Scientist: How does an antibody grip a surface where acidic and basic side chains lie among hydrophobic ones and exposed backbone? The target is the Phage-Barnase-EndoU-ColicinE5/D-RelE like nuclease 3 domain-containing protein of Helicobacter pylori.

Target: MIIEKASNKEVELLQDANLKHPEDVGASLNHEALNHIPKRHGVNSVNVRNGEIPITYEDIANYRDVVNNADEIIRSIGKGNKENITAFKQVNGYAVVVEQAVNRNSELVLKTMFKSNGDYKNNNAYKKFSSTGLNANAKVQP

Starting Fv: VH: EVTLKESGPALVKPTQTLTLTCTFSGFSLRARLVQIGWIRQPPGKALEWLANIFYRPPDQYNPSLKNRLTISKDTSKNQVVLTMTNMDPVDTATYYCARFDDNAFDVWGQGTMVTVSS VL: DIQMTQSPSSLSASVGDRVTITCLASEDIDKYLAWYQQKPGKAPKLLIYAADKLQSGVPSRFSGSGSGTDYTLTISSLQPEDFATYYCQQSWDIPYTFGGGTKVEIK

Predicted starting complex, target first:
Amino acid sequence: MIIEKASNKEVELLQDANLKHPEDVGASLNHEALNHIPKRHGVNSVNVRNGEIPITYEDIANYRDVVNNADEIIRSIGKGNKENITAFKQVNGYAVVVEQAVNRNSELVLKTMFKSNGDYKNNNAYKKFSSTGLNANAKVQP
Amino acid sequence: EVTLKESGPALVKPTQTLTLTCTFSGFSLRARLVQIGWIRQPPGKALEWLANIFYRPPDQYNPSLKNRLTISKDTSKNQVVLTMTNMDPVDTATYYCARFDDNAFDVWGQGTMVTVSS
Amino acid sequence: DIQMTQSPSSLSASVGDRVTITCLASEDIDKYLAWYQQKPGKAPKLLIYAADKLQSGVPSRFSGSGSGTDYTLTISSLQPEDFATYYCQQSWDIPYTFGGGTKVEIK
């Protein structure tokens, strides 16, 4: 279900994606994300047992607030050559990480969300995506 | 008609940097939103993907070779350049550039054989 | 890395035979699979993309099938010009890995 239009920063990053109308892309949340994220990052997950801060259903319901107030958002290429947008928001001693992908219906779909201990720039996902992706805070030129 | 052609040295000494150029025609990286990739094949062995370049970043690299590879483009010359550092005899191969479209390499250059030896 | 296990590594067949080559992916690649033909001294040639779509200019005796992890290239009636090595490749996730190849020999 589409929740809202993509932000101006998300649209800027998607200008060169294979999308008909990047300015009209909707952010969407589906049942798959609601099942996947608690299993991987919820209170009973292996990742939380290994020290991750749990993701709650309230966190998932508010993921757009993380994206819209992120310290950085990065476009990258994910599995199936799909366009990904990953947002990083620092909250004191941890960061909230939100991963989204463009689907075949040109919707920006929530894929995963987790809380990463420490500074977000030390997170493995940030290191991977910042070396291969496009940052919204750095203007993308043709 | 879509064409790609590899150019560069046939012989490189160990530790040197290899620079290969792919000159293409009949399509535009911007106009078609396609990629150009580099693939190599050691004599008598299977194909190995090296890197893909898109009109805009992000470029994609084989993680096992990422520290040694740089892919770049000059769209005004219809050229893509692959640089591979610290060459070793095991890197002896035919190097191909190819167009990546619809998630497959649909048009290939003829390839250029690069031998790494003293 | 996604490993592509191709079988058989080689085969001999007569003109007119039906030839089947298989490719197993180490994880679900959602039909992001291509088949290539390579003749000695030549660049590879795309035959099949998206697991089952025939590339323009490729004879209709070539076909692809499969889903998930299991994929097949079929040559319905082998011709003398089909003597070559065949490779599969996944394009689901980097590195875009190739299979080890299947050498098809006539006779």
């Amino acid at each position: 279900m589409i929740i809202e239009k993509a932000s101006n920063k998300e649209v800027e990053l998607l200008q060169d994606a294979n999308l008909k109308h990047p300015e009209d892309v909707g952010a969407s949340l589906n049942h798959e994300a609601l099942n996947h994220i608690p299993k991987r990052h919820g209170v009973n997950s292996v990742n939380v047992r290994n020290g991750e801060i749990p993701i709650t259903y309230e966190d998932i319901a508010n993921y757009r607030d993380v994206v819209n107030n992120a310290d950085e958002i990065i476009r990258s290429i994910g599995k199936g050559n799909k366009e990904n947008i990953t947002a990083f928001k620092q909250v004191n001693g941890y960061a909230v990480v939100v991963e989204q992908a463009v689907n075949r219906n040109s919707e920006l779909v929530l894929k995963t969300m987790f809380k990463s201990n420490g500074d977000y720039k030390n997170n493995n996902a940030y290191k991977k995506f910042s070396s291969t992706g496009l940052n919204a805070n750095a203007k993308v030129q043709p | 008609e879509v064409t790609l052609k590899e150019s560069g040295p046939a012989l490189v000494k160990p530790t040197q940097t290899l620079t290969l150029t792919c000159t293409f025609s009949g399509f535009s990286l911007r106009a078609r939103l396609v990629q150009i990739g580099w693939i190599r094949q050691p004599p008598g062995k299977a194909l190995e993907w090296l890197a893909n370049i898109f009109y805009r970043p992000p470029d994609q690299y084989n993680p096992s070779l990422k520290n040694r590879l740089t892919i770049s483009k000059d769209t005004s010359k219809n050229q893509v350049v692959l640089t591979m550092t610290n060459m070793d005899p095991v890197d002896t191969a035919t190097y191909y550039c190819a167009r990546f479209d619809d998630n497959a390499f649909d048009v290939w250059g003829q390839g250029t054989m690069v031998t790494v030896s003293s | 890395d996604i490993q592509m296990t191709q079988s058989p590594s080689s085969l001999s067949a007569s003109v007119g035979d039906r030839v089947t080559i298989t490719c197993l992916a180490s994880e679900d690649i959602d039909k992001y699979l291509a088949w290539y033909q390579q003749k000695p001294g030549k660049a590879p040639k795309l035959l099949i993309y998206a697991a089952d779509k025939l590339q323009s200019g490729v004879p209709s005796r070539f076909s692809g099938s499969g889903s998930g992890t299991d994929y097949t290239l079929t040559i319905s009636s082998l011709q003398p010009e089909d003597f070559a090595t065949y490779y599969c490749q996944q394009s689901w996730d980097i590195p875009y890995t190739f299979g080890g190849g299947t050498k098809v020999e006539i006779k």

Colleague: It has to match charge, shape and hydrogen bonding together. All complexes here are modeled, so structures and outcomes alike are predictions rather than measurements. H: and L: mark the binder's heavy and light chains, target residues have no prefix, and numbering is sequential along each chain. Each round is compared with the baseline, the best design so far.

Scientist: The first mutation is R to W at position H:56, in CDR-H2. The arginine rests against D16 and forms a salt bridge with it. What happens?

Colleague: It is computed to be unfavorable. No reliable pose emerges, perhaps because the bulky indole fits poorly beside D16.

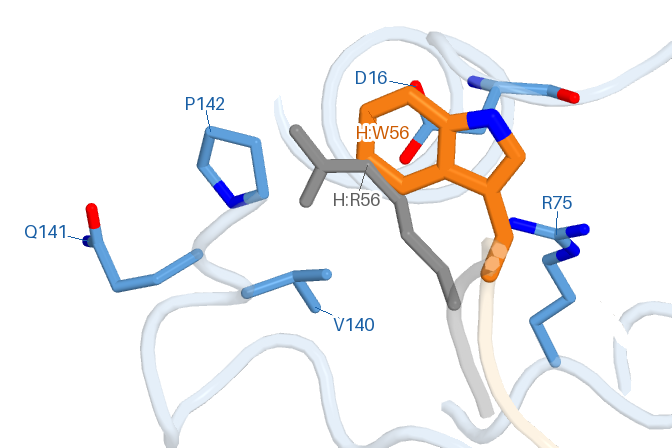
R to W at position H:56, overlaid on the baseline pose near D16 and R75, with the old side chain gray, the new orange and target residues blue. Dashes in these pictures mark polar contacts in a single prediction; the text goes by what most predictions agree on, which may be fewer bonds.

Scientist: What about P to F at position H:58, where proline touches S76, I77 and L134?

Colleague: Predicted binding is about the same, so proline stays. Phenylalanine also reaches R75 and G133, but H:Q60 loses I77, which may offset the gain.

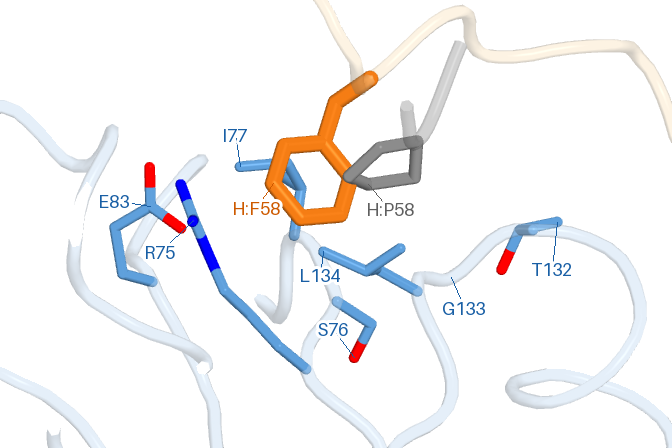
P to F at position H:58, with R75, S76, I77, G133 and L134.

Scientist: In CDR-L1, L:Y32 lies against G80. How does Y to F at position L:32 fare?

Colleague: It is computed to be neutral and is not kept. The ring still meets G80, suggesting the hydroxyl is dispensable. Elsewhere, H:K66 gains a hydrogen bond to the S131 backbone, and H:P58 loses S76.

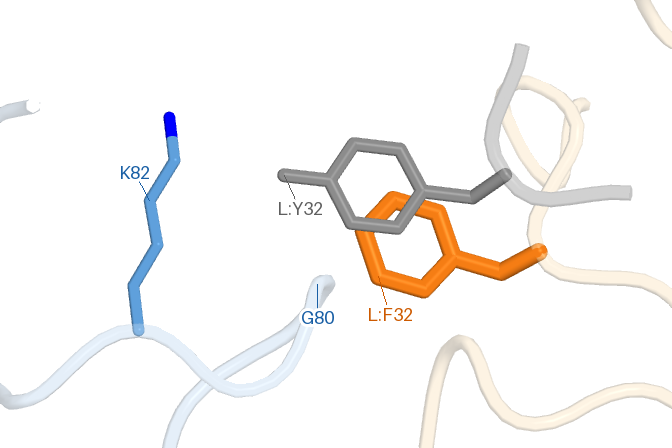
Y to F at position L:32, with G80 and K82.

Scientist: And D to N at position H:59, where aspartate only grazes T132?

Colleague: Expected binding hardly changes, and the baseline stands. Asparagine makes no lasting contact, so this peripheral charge probably matters little.

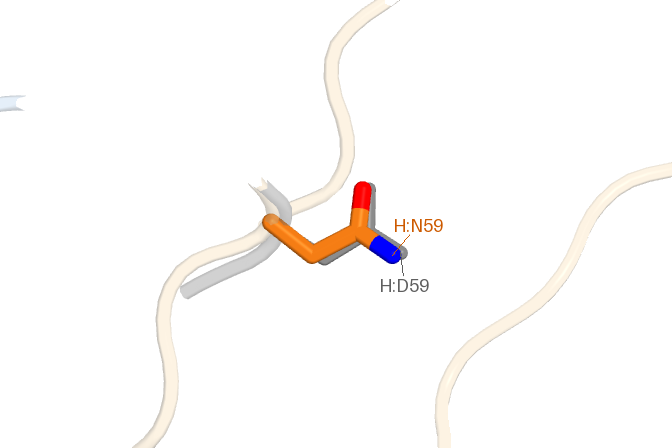
D to N at position H:59, with no target residue close enough to draw.

Scientist: Next come R to F at position H:30 and Q to Y at position H:35, together in CDR-H1. The arginine has no stable contact, and the glutamine brushes N81.

Colleague: This variant is expected to be a weaker binder. It has no dependable pose, so contacts offer no explanation, and neither aromatic can be singled out.

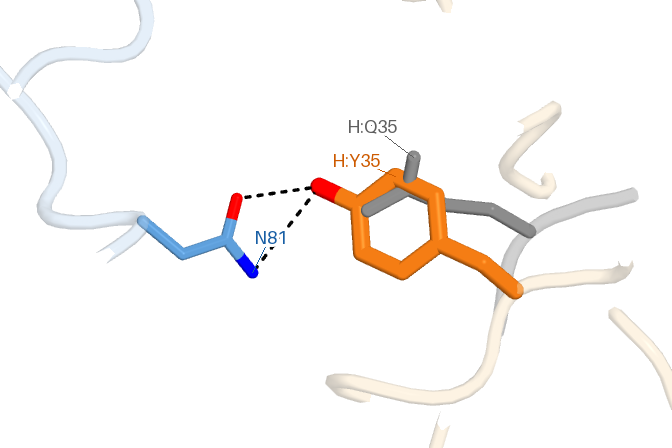
Q to Y at position H:35, with N81.

Scientist: H:N103 in CDR-H3 hydrogen bonds to N81. What does N to S at position H:103 do?

Colleague: The prediction is level with the baseline, so asparagine remains. The shorter serine loses contact, but the H:D102 backbone bonds to N81, possibly compensating.

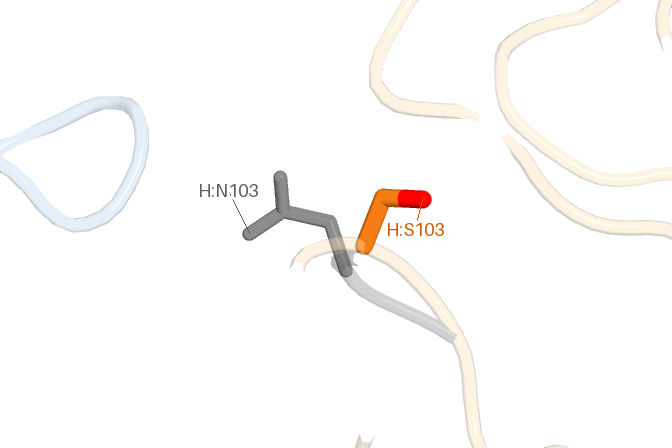
N to S at position H:103, with the old binder overlaid on the new pose and no target residue close enough to draw.

Scientist: In CDR-L3, L:D93 sits against K79. What about D to Q at position L:93?

Colleague: That is computed to be unfavorable, and the binder cannot be placed with confidence. Removing a negative charge beside a lysine plausibly costs attraction, though the extra length could also matter.

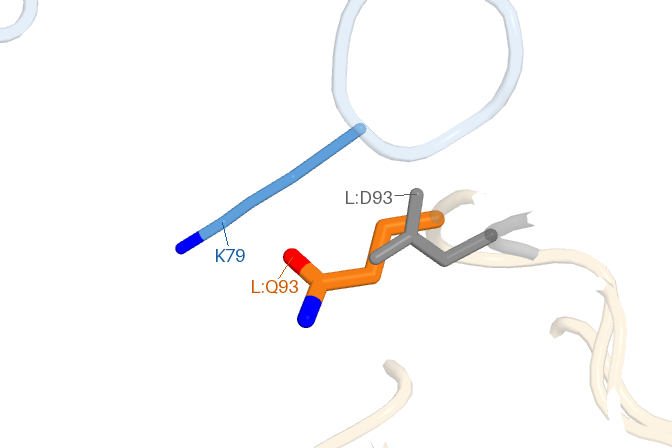
D to Q at position L:93, with K79.

Scientist: Back to the arginine paired with D16: what does R to H at position H:56 give?

Colleague: Similar predicted binding, and arginine stays. Histidine touches D16 without the salt bridge, which suggests that tryptophan's problem is more its bulk or shape than the missing charge.

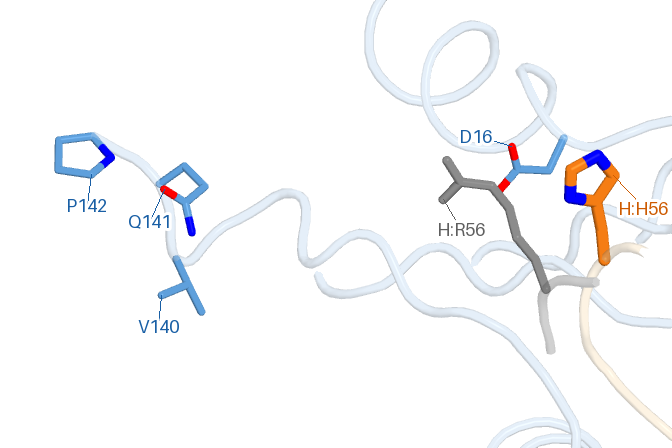
R to H at position H:56, with D16, V140, Q141 and P142.

Scientist: Its neighbor H:P57 contacts L134. What follows from P to L at position H:57?

Colleague: The variant is expected to be a stronger binder and becomes the baseline. The pose shifts, and leucine lies against R75 and I77. H:R32 gains contact with A17 and L19 and a salt bridge to E83, while H:P58 loses S76 and I77, and H:Q60 loses I77. Leucine probably suits the nonpolar surface of I77 and the R75 stem, and removing proline may also free the loop.

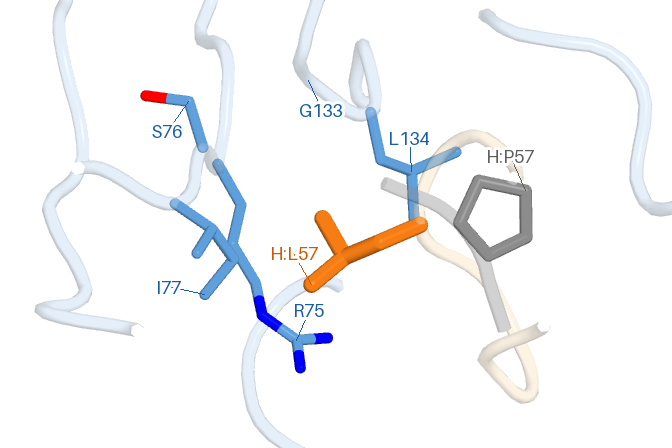
P to L at position H:57, with R75, I77 and L134.

Scientist: Then A to E at position H:31, where alanine just reaches N18?

Colleague: It is computed to be favorable and is carried forward, although glutamate has no persistent target contact. H:R56 gains a salt bridge to E12 and hydrogen bonds to the E12 and L13 backbones, while H:R32 gives up A17, L19 and E83. The benefit seems indirect, perhaps from the loops settling differently.

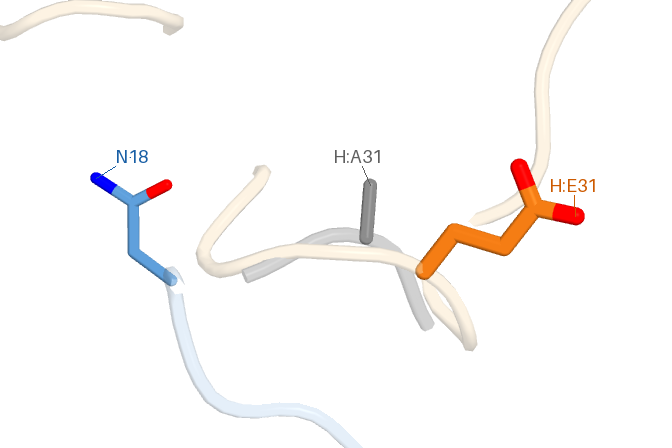
A to E at position H:31, with N18.

Scientist: L:Y96 in CDR-L3 hydrogen bonds to N81. How about Y to L at position L:96?

Colleague: A stronger binder is expected, so leucine joins the baseline. It makes no steady contact itself, but H:L33 now meets N81, and L:D93 forms a salt bridge with K79. Removing the large ring may let other residues fit more closely.

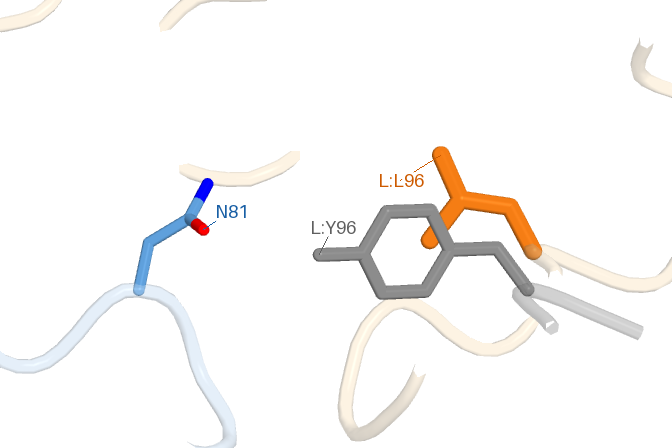
Y to L at position L:96, with N81.

Scientist: This round combines D to L at position H:101, in CDR-H3, with I to P at position L:94, in CDR-L3. Neither old residue holds onto the target.

Colleague: The pair is computed to be strongly unfavorable. Neither new residue engages the target either. H:L33 loses N81 and its backbone hydrogen bond with D16, and H:R56 loses its bond to L13. New contacts from H:R32 to A17 and E83, and from H:R56 to D16, apparently cannot compensate.

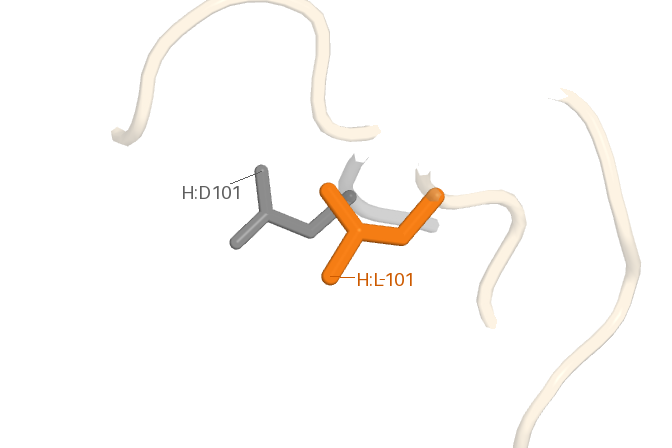
D to L at position H:101, with no target residue within drawing range.

Scientist: What about I to P at position L:94 alone, replacing that noncontacting isoleucine?

Colleague: It is expected to be a much weaker binder. Proline makes no stable contact, yet the H:L33 bond to D16, the H:N103 bond to G80 and the L:D93 salt bridge all disappear. H:R32 gains A17 and E83, and L:Y32 bonds to the G80 backbone. Proline's restricted backbone may distort the loop facing K79.

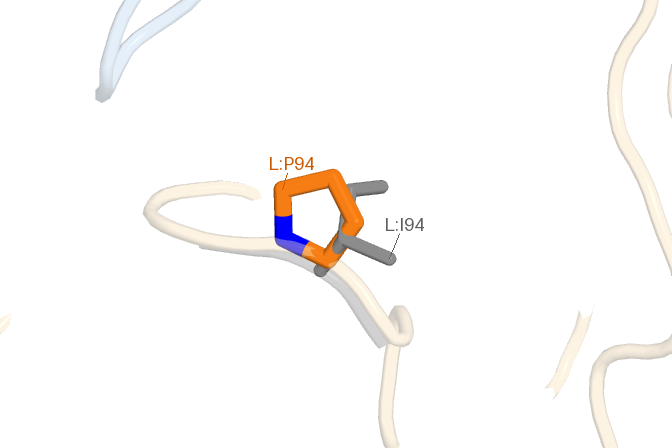
I to P at position L:94, with no target residue within drawing range.

Scientist: Now R to S at position H:32 comes with W to Q at position L:92. The arginine touches N18, while the tryptophan covers K79 and G80 and shares a backbone hydrogen bond with G80.

Colleague: Together they are computed to be highly unfavorable, with no trustworthy pose. Losing the indole's broad surface is a plausible cause, but the two effects cannot be separated.

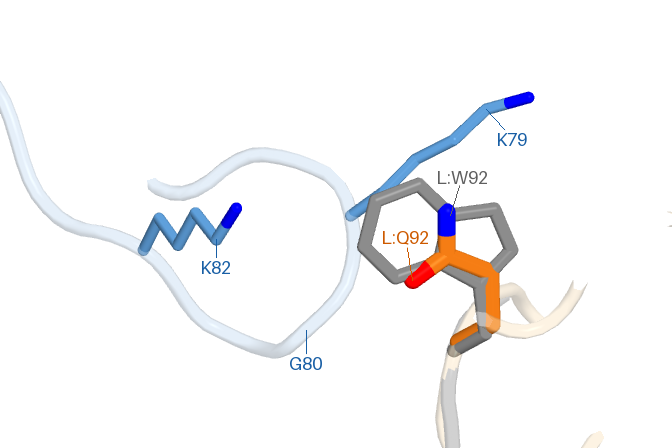
W to Q at position L:92, overlaid on the baseline pose, with K79, G80 and K82.

Scientist: And D to L at position H:101 by itself, where aspartate has no regular target partner?

Colleague: A far weaker binder is expected. Leucine finds no partner either. H:L33 again loses D16 and N81, and H:R56 loses L13, while H:R32 pairs with E83. In this setting, leucine may disturb how the heavy-chain loops fit together.

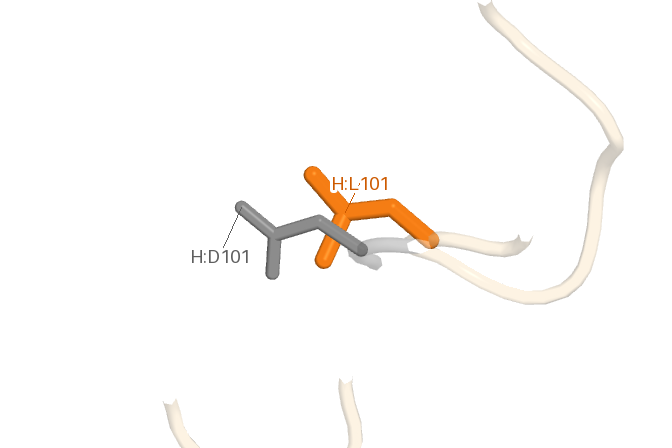
D to L at position H:101, with no target residue near enough to show.

Scientist: What about V to G at position H:34, in CDR-H1, together with D to L at position H:101? Neither old residue has a lasting target contact.

Colleague: The combination is computed to be favorable, and both are kept. Neither new residue engages the target, but H:R32 gains a backbone hydrogen bond with A17, and H:L33 gains contact with N18. Compared with the previous round, glycine turns a large predicted loss into a gain, perhaps by making room for leucine or letting CDR-H1 bend. Its effect without the leucine is unknown.

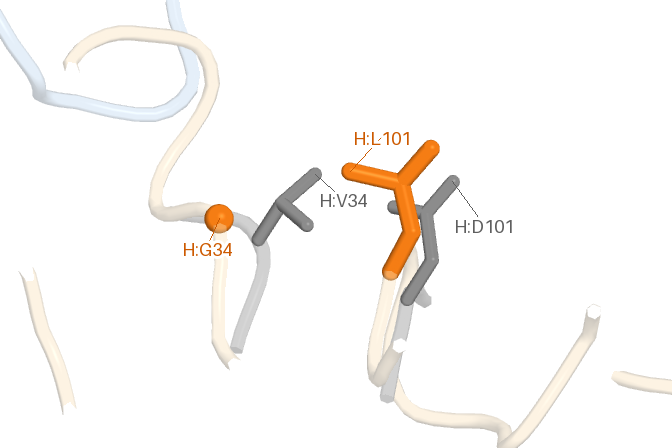
V to G at position H:34 and D to L at position H:101, with no target residue near enough to show.

Scientist: Which design is best overall?

Colleague: This last one, carrying H:E31, H:G34, H:L57, H:L101 and L:L96. It is expected to be a far stronger binder than the start, and its interface is modeled with confidence.

Final Fv: VH: EVTLKESGPALVKPTQTLTLTCTFSGFSLRERLGQIGWIRQPPGKALEWLANIFYRLPDQYNPSLKNRLTISKDTSKNQVVLTMTNMDPVDTATYYCARFLDNAFDVWGQGTMVTVSS VL: DIQMTQSPSSLSASVGDRVTITCLASEDIDKYLAWYQQKPGKAPKLLIYAADKLQSGVPSRFSGSGSGTDYTLTISSLQPEDFATYYCQQSWDIPLTFGGGTKVEIK

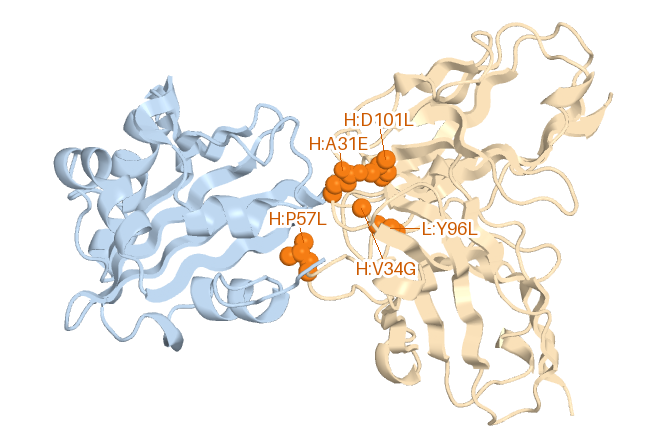
The whole final complex, with the target pale blue, the binder pale orange and side chains that differ from the start as orange spheres.

Scientist: So what does this target want from a binder?

Colleague: The predictions favor a CDR-H1 that pairs backbone to backbone with D16 and A17 through H:R32 and H:L33, with that leucine against N18, N81 and E83. In CDR-H2, they favor hydrophobic contact with I77, from H:L57 alongside H:F54. H:R56 pairs with D16 and bonds to the E12 and L13 backbones despite the like charge of nearby R75, although histidine is tolerated there in the starting design.

On the light chain, they favor aromatics against G80, from L:W92 and L:Y32, and acids facing the lysines, with L:D93 at K79 and L:D30 at K82.

They disfavor tryptophan at H:56, glutamine at L:93, proline at L:94, and leucine at H:101 without glycine at H:34. Most of the retained mutations make no steady target contact, so the predictions also reward residues that seem to position the contacting loops, and these are best judged in combination.